The target is a hemerythrin-like domain-containing protein from Actinomycetes.

Target sequence: MTGEPHHQTLRGALEREHREIDAGIEAFLAAPEDADAAEGLSTSFTALRRHIYLEEEFLFPPLRAQGLMAPVLVMLKEHGELWDALDEMDRATIDGMEPEALQHKLEHVLDLLDRHNAKEEPIVYAAAERLLAPDAAARLNDLVSTRSLPTGWVCERARTH

Starting minibinder: MRPKKPFTPAEKEALRRAGEELDRARREVIAVGGQDNISPELFDRIDAGVDHYADLYKAAALR

Backbone model:
Amino acid sequence: MTGEPHHQTLRGALEREHREIDAGIEAFLAAPEDADAAEGLSTSFTALRRHIYLEEEFLFPPLRAQGLMAPVLVMLKEHGELWDALDEMDRATIDGMEPEALQHKLEHVLDLLDRHNAKEEPIVYAAAERLLAPDAAARLNDLVSTRSLPTGWVCERARTH
Amino acid sequence: MRPKKPFTPAEKEALRRAGEELDRARREVIAVGGQDNISPELFDRIDAGVDHYADLYKAAALR
Repeated sequence: MTGEPHHQTLRGALEREHREIDAGIEAFLAAPEDADAAEGLSTSFTALRRHIYLEEEFLFPPLRAQGLMAPVLVMLKEHGELWDALDEMDRATIDGMEPEALQHKLEHVLDLLDRHNAKEEPIVYAAAERLLAPDAAARLNDLVSTRSLPTGWVCERARTH
Repeated sequence: MRPKKPFTPAEKEALRRAGEELDRARREVIAVGGQDNISPELFDRIDAGVDHYADLYKAAALR
């Protein structure tokens, strides 16, 4: 009897992270006064930054080397927009943002993620399935499970304010 | 988003054609000397091509 959940592909693992990040933001928007939801939001932001790090350091370089340059350029620009949006919310938390203003910014982040993921999944992740050898994909899948975001890492297209 | 059904031959052909446009964009990037030399106009065409592929995929996947 084979255990299908134990054979998560690289694409499946990356798409699961997309769903988990979305879900934490959505859960906060549904119950912003709940302390567990606030912790979940923080977890989603951390997971998103880590997800971007893994892609830019370990996924995109071999894909560009195999010729997937144009879609990766679009992903890099959008990673910068997401990273900047997260930075803005971190600064605004220090200033005590109004609940409706926070809701607006989070809805904007979800819209960015929806548009980004709708391109990334069928183009970039599908290309990874075609272009990476199975053992290379397995090694990257292991990194997705094990590698932490280094302190001080900033995505390629983030802007300093 | 994962498709619930196999794509039809028409959907596959539309995606194949959109993919050829992305490959053409790849060759233009090489021709200008790499991604650091992309004009705003070339970037906009790339962005539109990526959007177009994703739109076709989404329509097929949600059928």

All structures here are computer models, and every effect on binding is predicted from them rather than measured.

## Design 1

Is predicted binding tighter or looser after Ile46Lys/Tyr57Met?

Result: Far looser. In the starting binder's second helix, Ile46 rests against target Ala70 and Tyr57 against target Pro122. The variant cannot be placed reliably, so its contacts are unknown, though burying a charged lysine is plausibly costly. The start remains the incumbent, the best design so far.

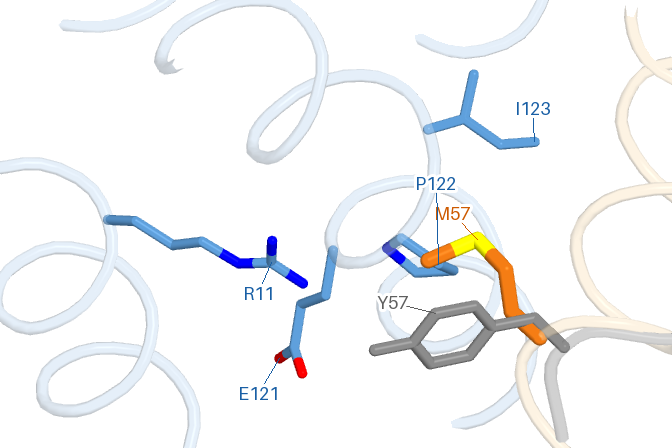
Tyr57Met overlaid on the earlier pose, with the old side chain gray, the new one orange, and target Arg11, Glu121, Pro122 and Ile123 blue. Each close-up shows one of several predicted models, with close polar atoms joined by dashes; the text goes by what most predictions agree on, which may be fewer bonds.

## Design 2

If we introduce Phe43Leu/Ile46Asn, should the binder improve?

Result: No, expect a steep decline. Binder Phe43, in the second helix, spans target Leu73, Val74 and Lys77, whereas leucine only grazes Leu73. Asn46 still meets target Ala70, but the binder shifts and its Asp51 loses a salt bridge to target Lys119.

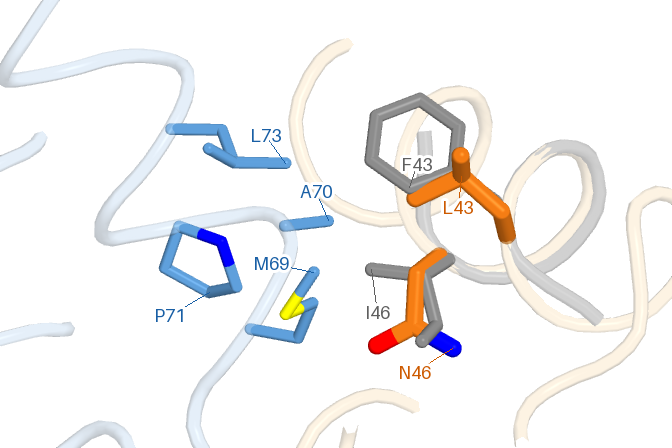
Phe43Leu/Ile46Asn near target Met69, Ala70 and Leu73, with the old binder overlaid on the new pose.

## Design 3

In the model, does Ile46Asn alone tighten or loosen the complex?

Result: It loosens it greatly. The side chain moves from target Ala70 to Met69, and binder Phe43 loses target Val74 and Lys77 as the pose shifts. A polar amide seems a poor substitute for isoleucine on this nonpolar patch.

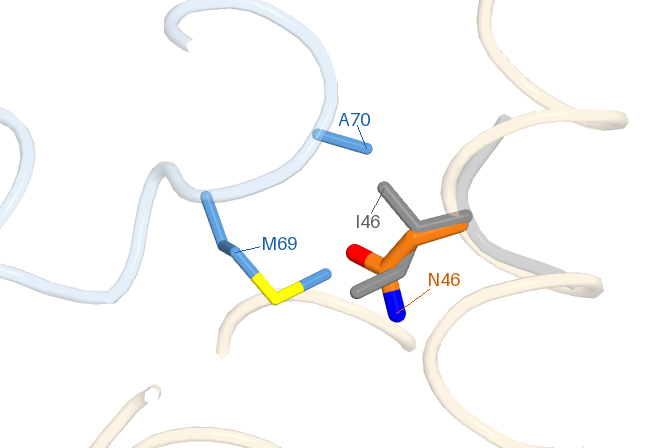
Ile46Asn near target Met69 and Ala70, with the old binder overlaid on the new pose.

## Design 4

Ala54Tyr and the incumbent bind about equally: true or false?

Result: False; the variant is predicted to bind better. Alanine, in the second helix, contacts only target Lys119, while tyrosine also reaches Ala118 and Pro122. The ring probably helps by covering more surface. This design becomes the incumbent.

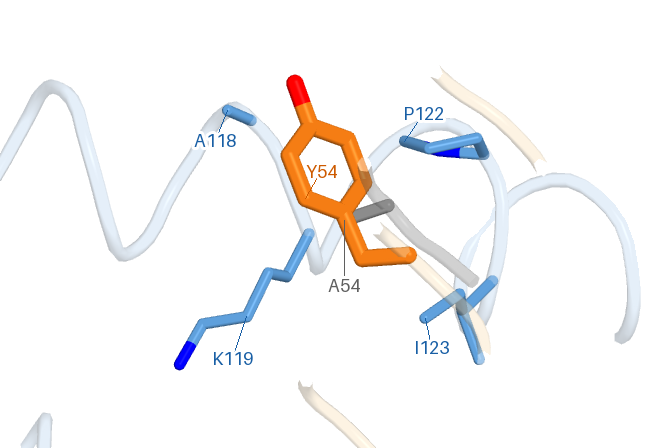
Ala54Tyr beside target Ala118, Lys119, Pro122 and Ile123.

## Design 5

Would Ile46Trp/Asp51Trp outcompete the incumbent?

Result: No, it is predicted to lose badly. Bulky rings replace the isoleucine against target Ala70 and the aspartate paired with target Lys119. Crowding is a possible cause, but no dependable bound arrangement emerges to confirm it.

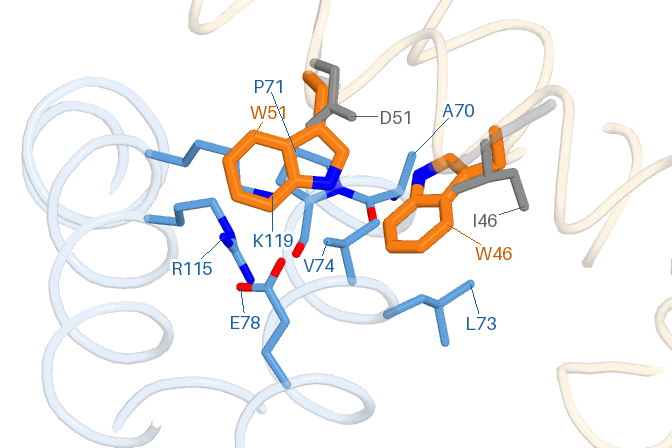
Ile46Trp/Asp51Trp overlaid on the earlier pose, near target Ala70, Val74 and Lys119.

## Design 6

Where does Ile46Leu/Tyr54Ala belong: stronger binder, weaker binder or no change?

Result: A much weaker binder in the model. Ala54 gives up target Ala118 and Pro122, and Leu46 only brushes target Ala70 and Val74. The drop exceeds the earlier gain from tyrosine, suggesting that shape matters at binder position 46 as well as hydrophobicity.

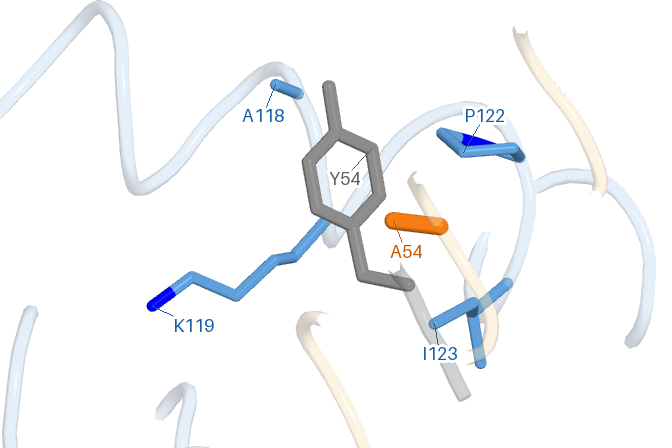
Tyr54Ala beside target Ala118, Lys119 and Pro122.

## Design 7

Is predicted binding tighter or looser after Phe43Tyr/Asp47Ser?

Result: Neither, really. The binder's ring keeps target Lys77 and trades Leu73 for Val74, while Ser47 removes a negative charge near target Glu78. Both changes may be mild, or their effects may cancel. Neither is kept.

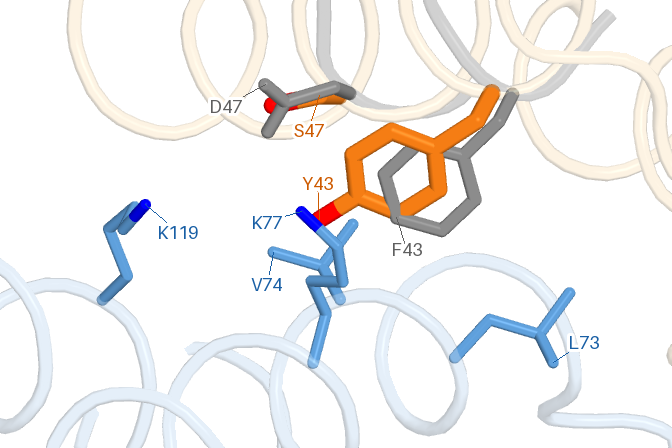
Phe43Tyr/Asp47Ser near target Leu73, Val74 and Lys77.

## Design 8

Should we expect Met1Leu/Ile38Val to improve the binder?

Result: Yes, improvement is expected. In the loop between the binder's helices, Val38 settles against target Leu73, which isoleucine only skimmed. At the binder's tip, Leu1 lightly touches target Glu121, where methionine had no lasting contact. A snugger loop may explain the gain, but neither change is tested alone. Both carry forward.

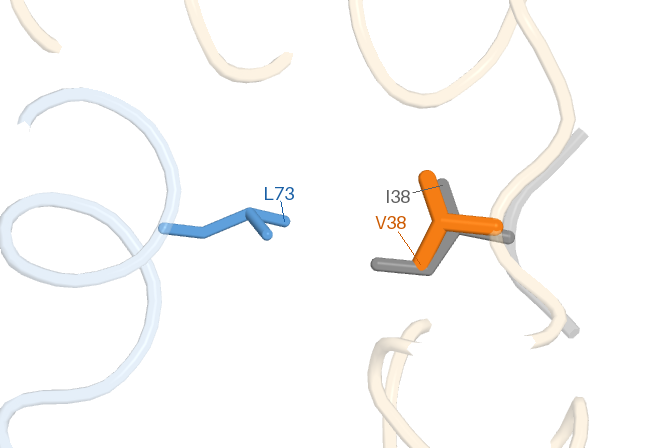
Ile38Val beside target Leu73.

## Design 9

Does Tyr53Phe/Tyr54Leu tighten or loosen the modelled complex?

Result: It loosens it sharply. Phe53 keeps tyrosine's contact with target Ile123, while Leu54 holds target Ala118 and Lys119 but misses Pro122. Binder Leu22 also leaves target Ala70. These modest differences do not fully explain so large a loss.

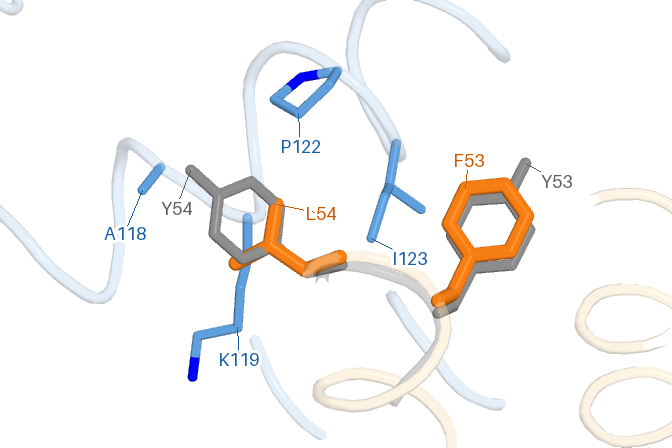
Tyr53Phe/Tyr54Leu near target Ala118, Lys119, Pro122 and Ile123.

## Design 10

Arg26Ser/Tyr54Ala binds about as well as the incumbent: true or false?

Result: False; its computed binding is better. In the binder's first helix, Arg26 lay against target Gly67 and Met69. Serine keeps the Met69 contact and hydrogen-bonds to the target backbone at Gly67, Met69 and Ala70. Ala54 again gives up target Ala118 and Pro122. The small hydroxyl's bonds plausibly outweigh that loss, though only the pair is tested. This is the new incumbent.

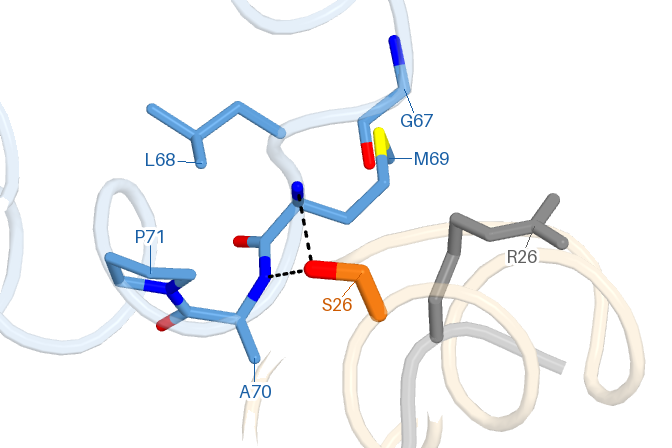
Arg26Ser beside target Gly67, Leu68, Met69 and Ala70.

## Design 11

Would Ala25Leu/Gln35Gly outcompete the incumbent?

Result: Plausibly not; they are predicted to be evenly matched. Leu25 in the first helix, like alanine, hardly reaches target Ala70. Gly35 removes the binder loop's hydrogen bond to target Glu156, which therefore looks dispensable. The incumbent stays.

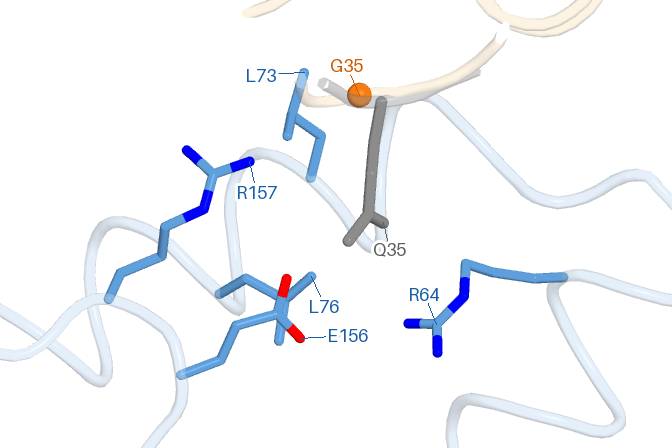
Gln35Gly near target Leu73, Glu156 and Arg157.

## Design 12

Is Ser26Phe/Tyr57Val a stronger binder, a weaker binder or no different?

Result: Far weaker, by prediction. Phe26 lies against target Met69, Ala70 and Leu73 but cannot make serine's hydrogen bonds. Val57 retains the contact with target Pro122. Nonpolar contact may be a poor trade for those bonds, although losing the Tyr57 ring could also matter.

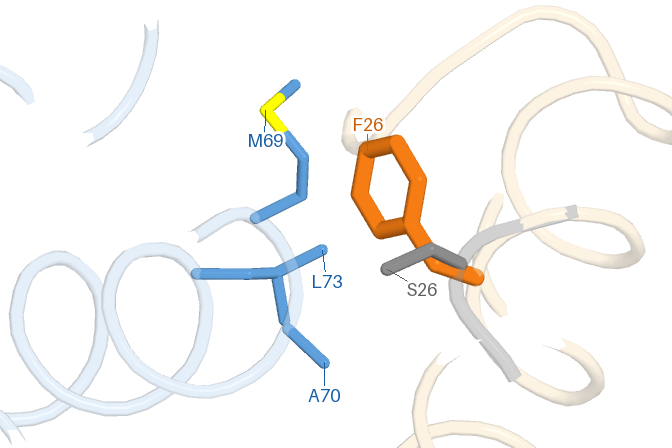
Ser26Phe near target Met69, Ala70 and Leu73, with the old binder overlaid on the new pose.

## Design 13

Is predicted binding tighter or looser after Ser26Ala/Asp36Asn?

Result: Looser. Ala26 still touches target Met69 but lacks the hydroxyl that bonded to the backbone. In the binder's loop, Asn36 gives up a salt bridge to target Arg157 and also removes a like charge near target Glu156. Either change could contribute.

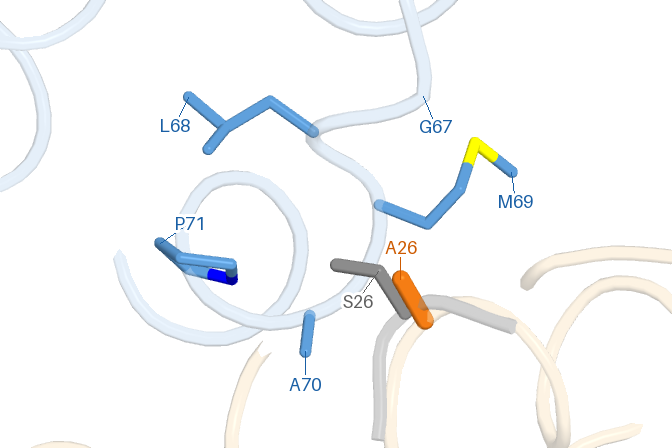
Ser26Ala beside target Gly67, Met69 and Ala70.

## Design 14

If we introduce Arg2Glu/Leu22Met, should the binder improve?

Result: No, expect no meaningful difference. Glu2, near the binder's tip, loses arginine's salt bridge to target Glu15. In the first helix, Met22 takes over leucine's contact with target Ile123, as suits a similarly nonpolar side chain. Neither change is kept.

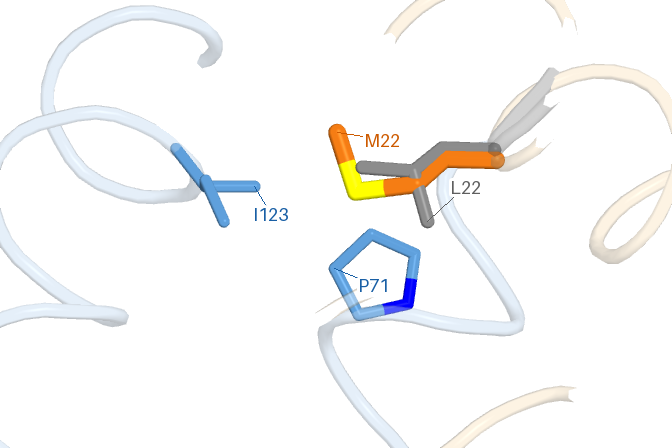
Leu22Met beside target Pro71 and Ile123.

## Design 15

Does Arg2Met/Asp36Asn tighten or loosen the complex?

Result: Neither; modelled binding is about the same, and the incumbent stays. The salt bridges to target Glu15 and Arg157 both disappear at little apparent cost. Since Asp36Asn is tolerated here, the missing Ser26 hydroxyl is the likelier cause of the decline in Design 13.

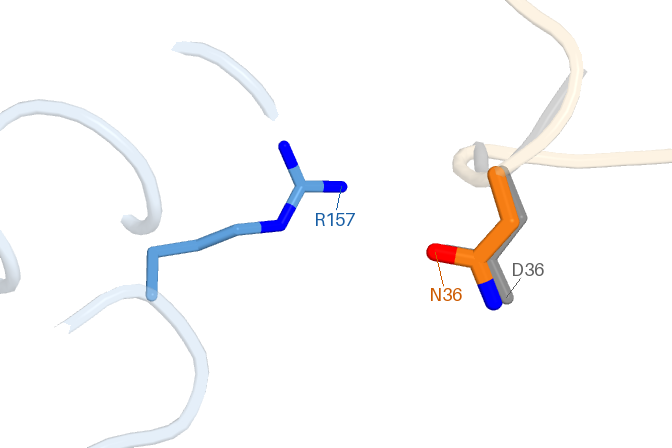
Asp36Asn beside target Arg157.

## Design 16

Ala25Leu/Asp47Glu and the incumbent bind about equally: true or false?

Result: True, according to the prediction. Binder Leu25 again only skims target Ala70. Asp47 sat near the like-charged target Glu78, whereas the longer glutamate pairs with target Lys77. Competition from water may limit that bridge's value. Neither change carries forward.

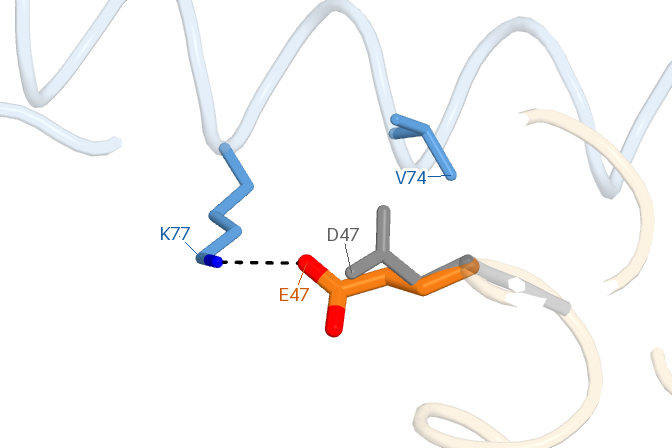
Asp47Glu near target Val74 and Lys77.

## Design 17

Would Lys4Arg/Val50Ala outcompete the incumbent?

Result: Plausibly not; they look evenly matched in the model. Neither residue at binder loop position 4 holds a contact with the target. In the second helix, Ala50 still meets target Val74 and Lys119, so valine's extra bulk seems unnecessary. The incumbent stands.

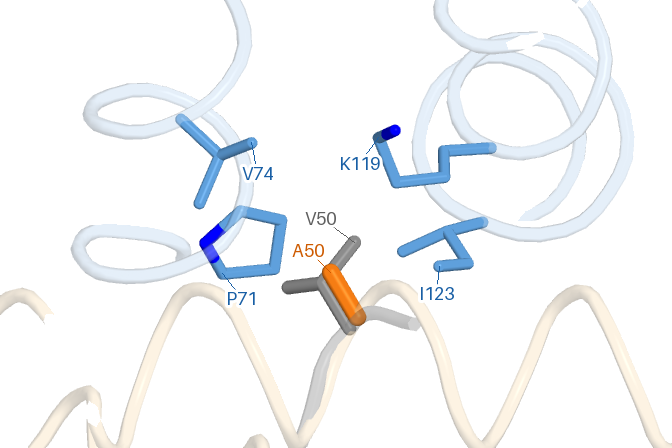
Val50Ala near target Pro71, Val74, Lys119 and Ile123.

## Which design is best overall?

Design 10 is, with predicted binding far better than the start's. It carries Met1Leu/Arg26Ser/Ile38Val, and position 54 is back to alanine.

Final sequence: LRPKKPFTPAEKEALRRAGEELDRASREVIAVGGQDNVSPELFDRIDAGVDHYADLYKAAALR

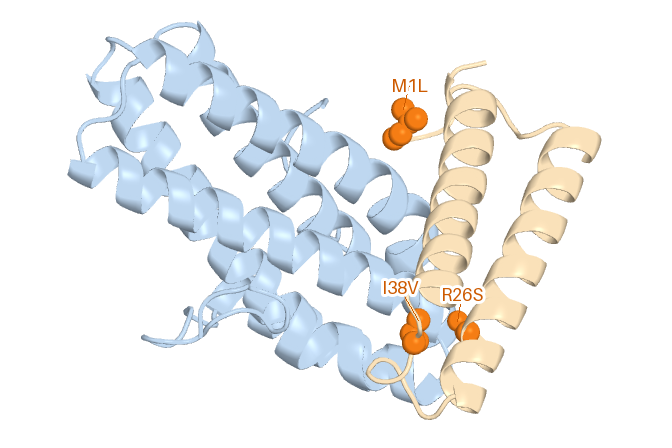
The whole final complex, with the target pale blue, the binder pale orange and the side chains that differ from the start as orange spheres.

## What does this target want from a binder?

The predictions favor a mostly nonpolar face with a small hydrogen-bonding side chain at binder position 26, where serine meets the target backbone around Gly67 to Ala70. They also favor isoleucine at position 46, against target Ala70. Asparagine alone is very costly there, and every paired change involving lysine, tryptophan or leucine at that position fares far worse too.

Around these, the favored binder has Val38 against target Leu73, an aromatic ring at 43 beside target Val74 and Lys77, and nonpolar side chains at 22 and 50. Binder Tyr53 and Tyr57 cover target Ile123 and Pro122 and look worth keeping, though neither is changed alone. At 54, tyrosine improves the starting design, but alanine serves alongside Ser26.

The models argue against polar or oversized residues at binder position 46 and against losing the hydroxyl at 26. They give little reason to pursue salt bridges from positions 2, 36 or 47, which come and go with little effect on predicted binding.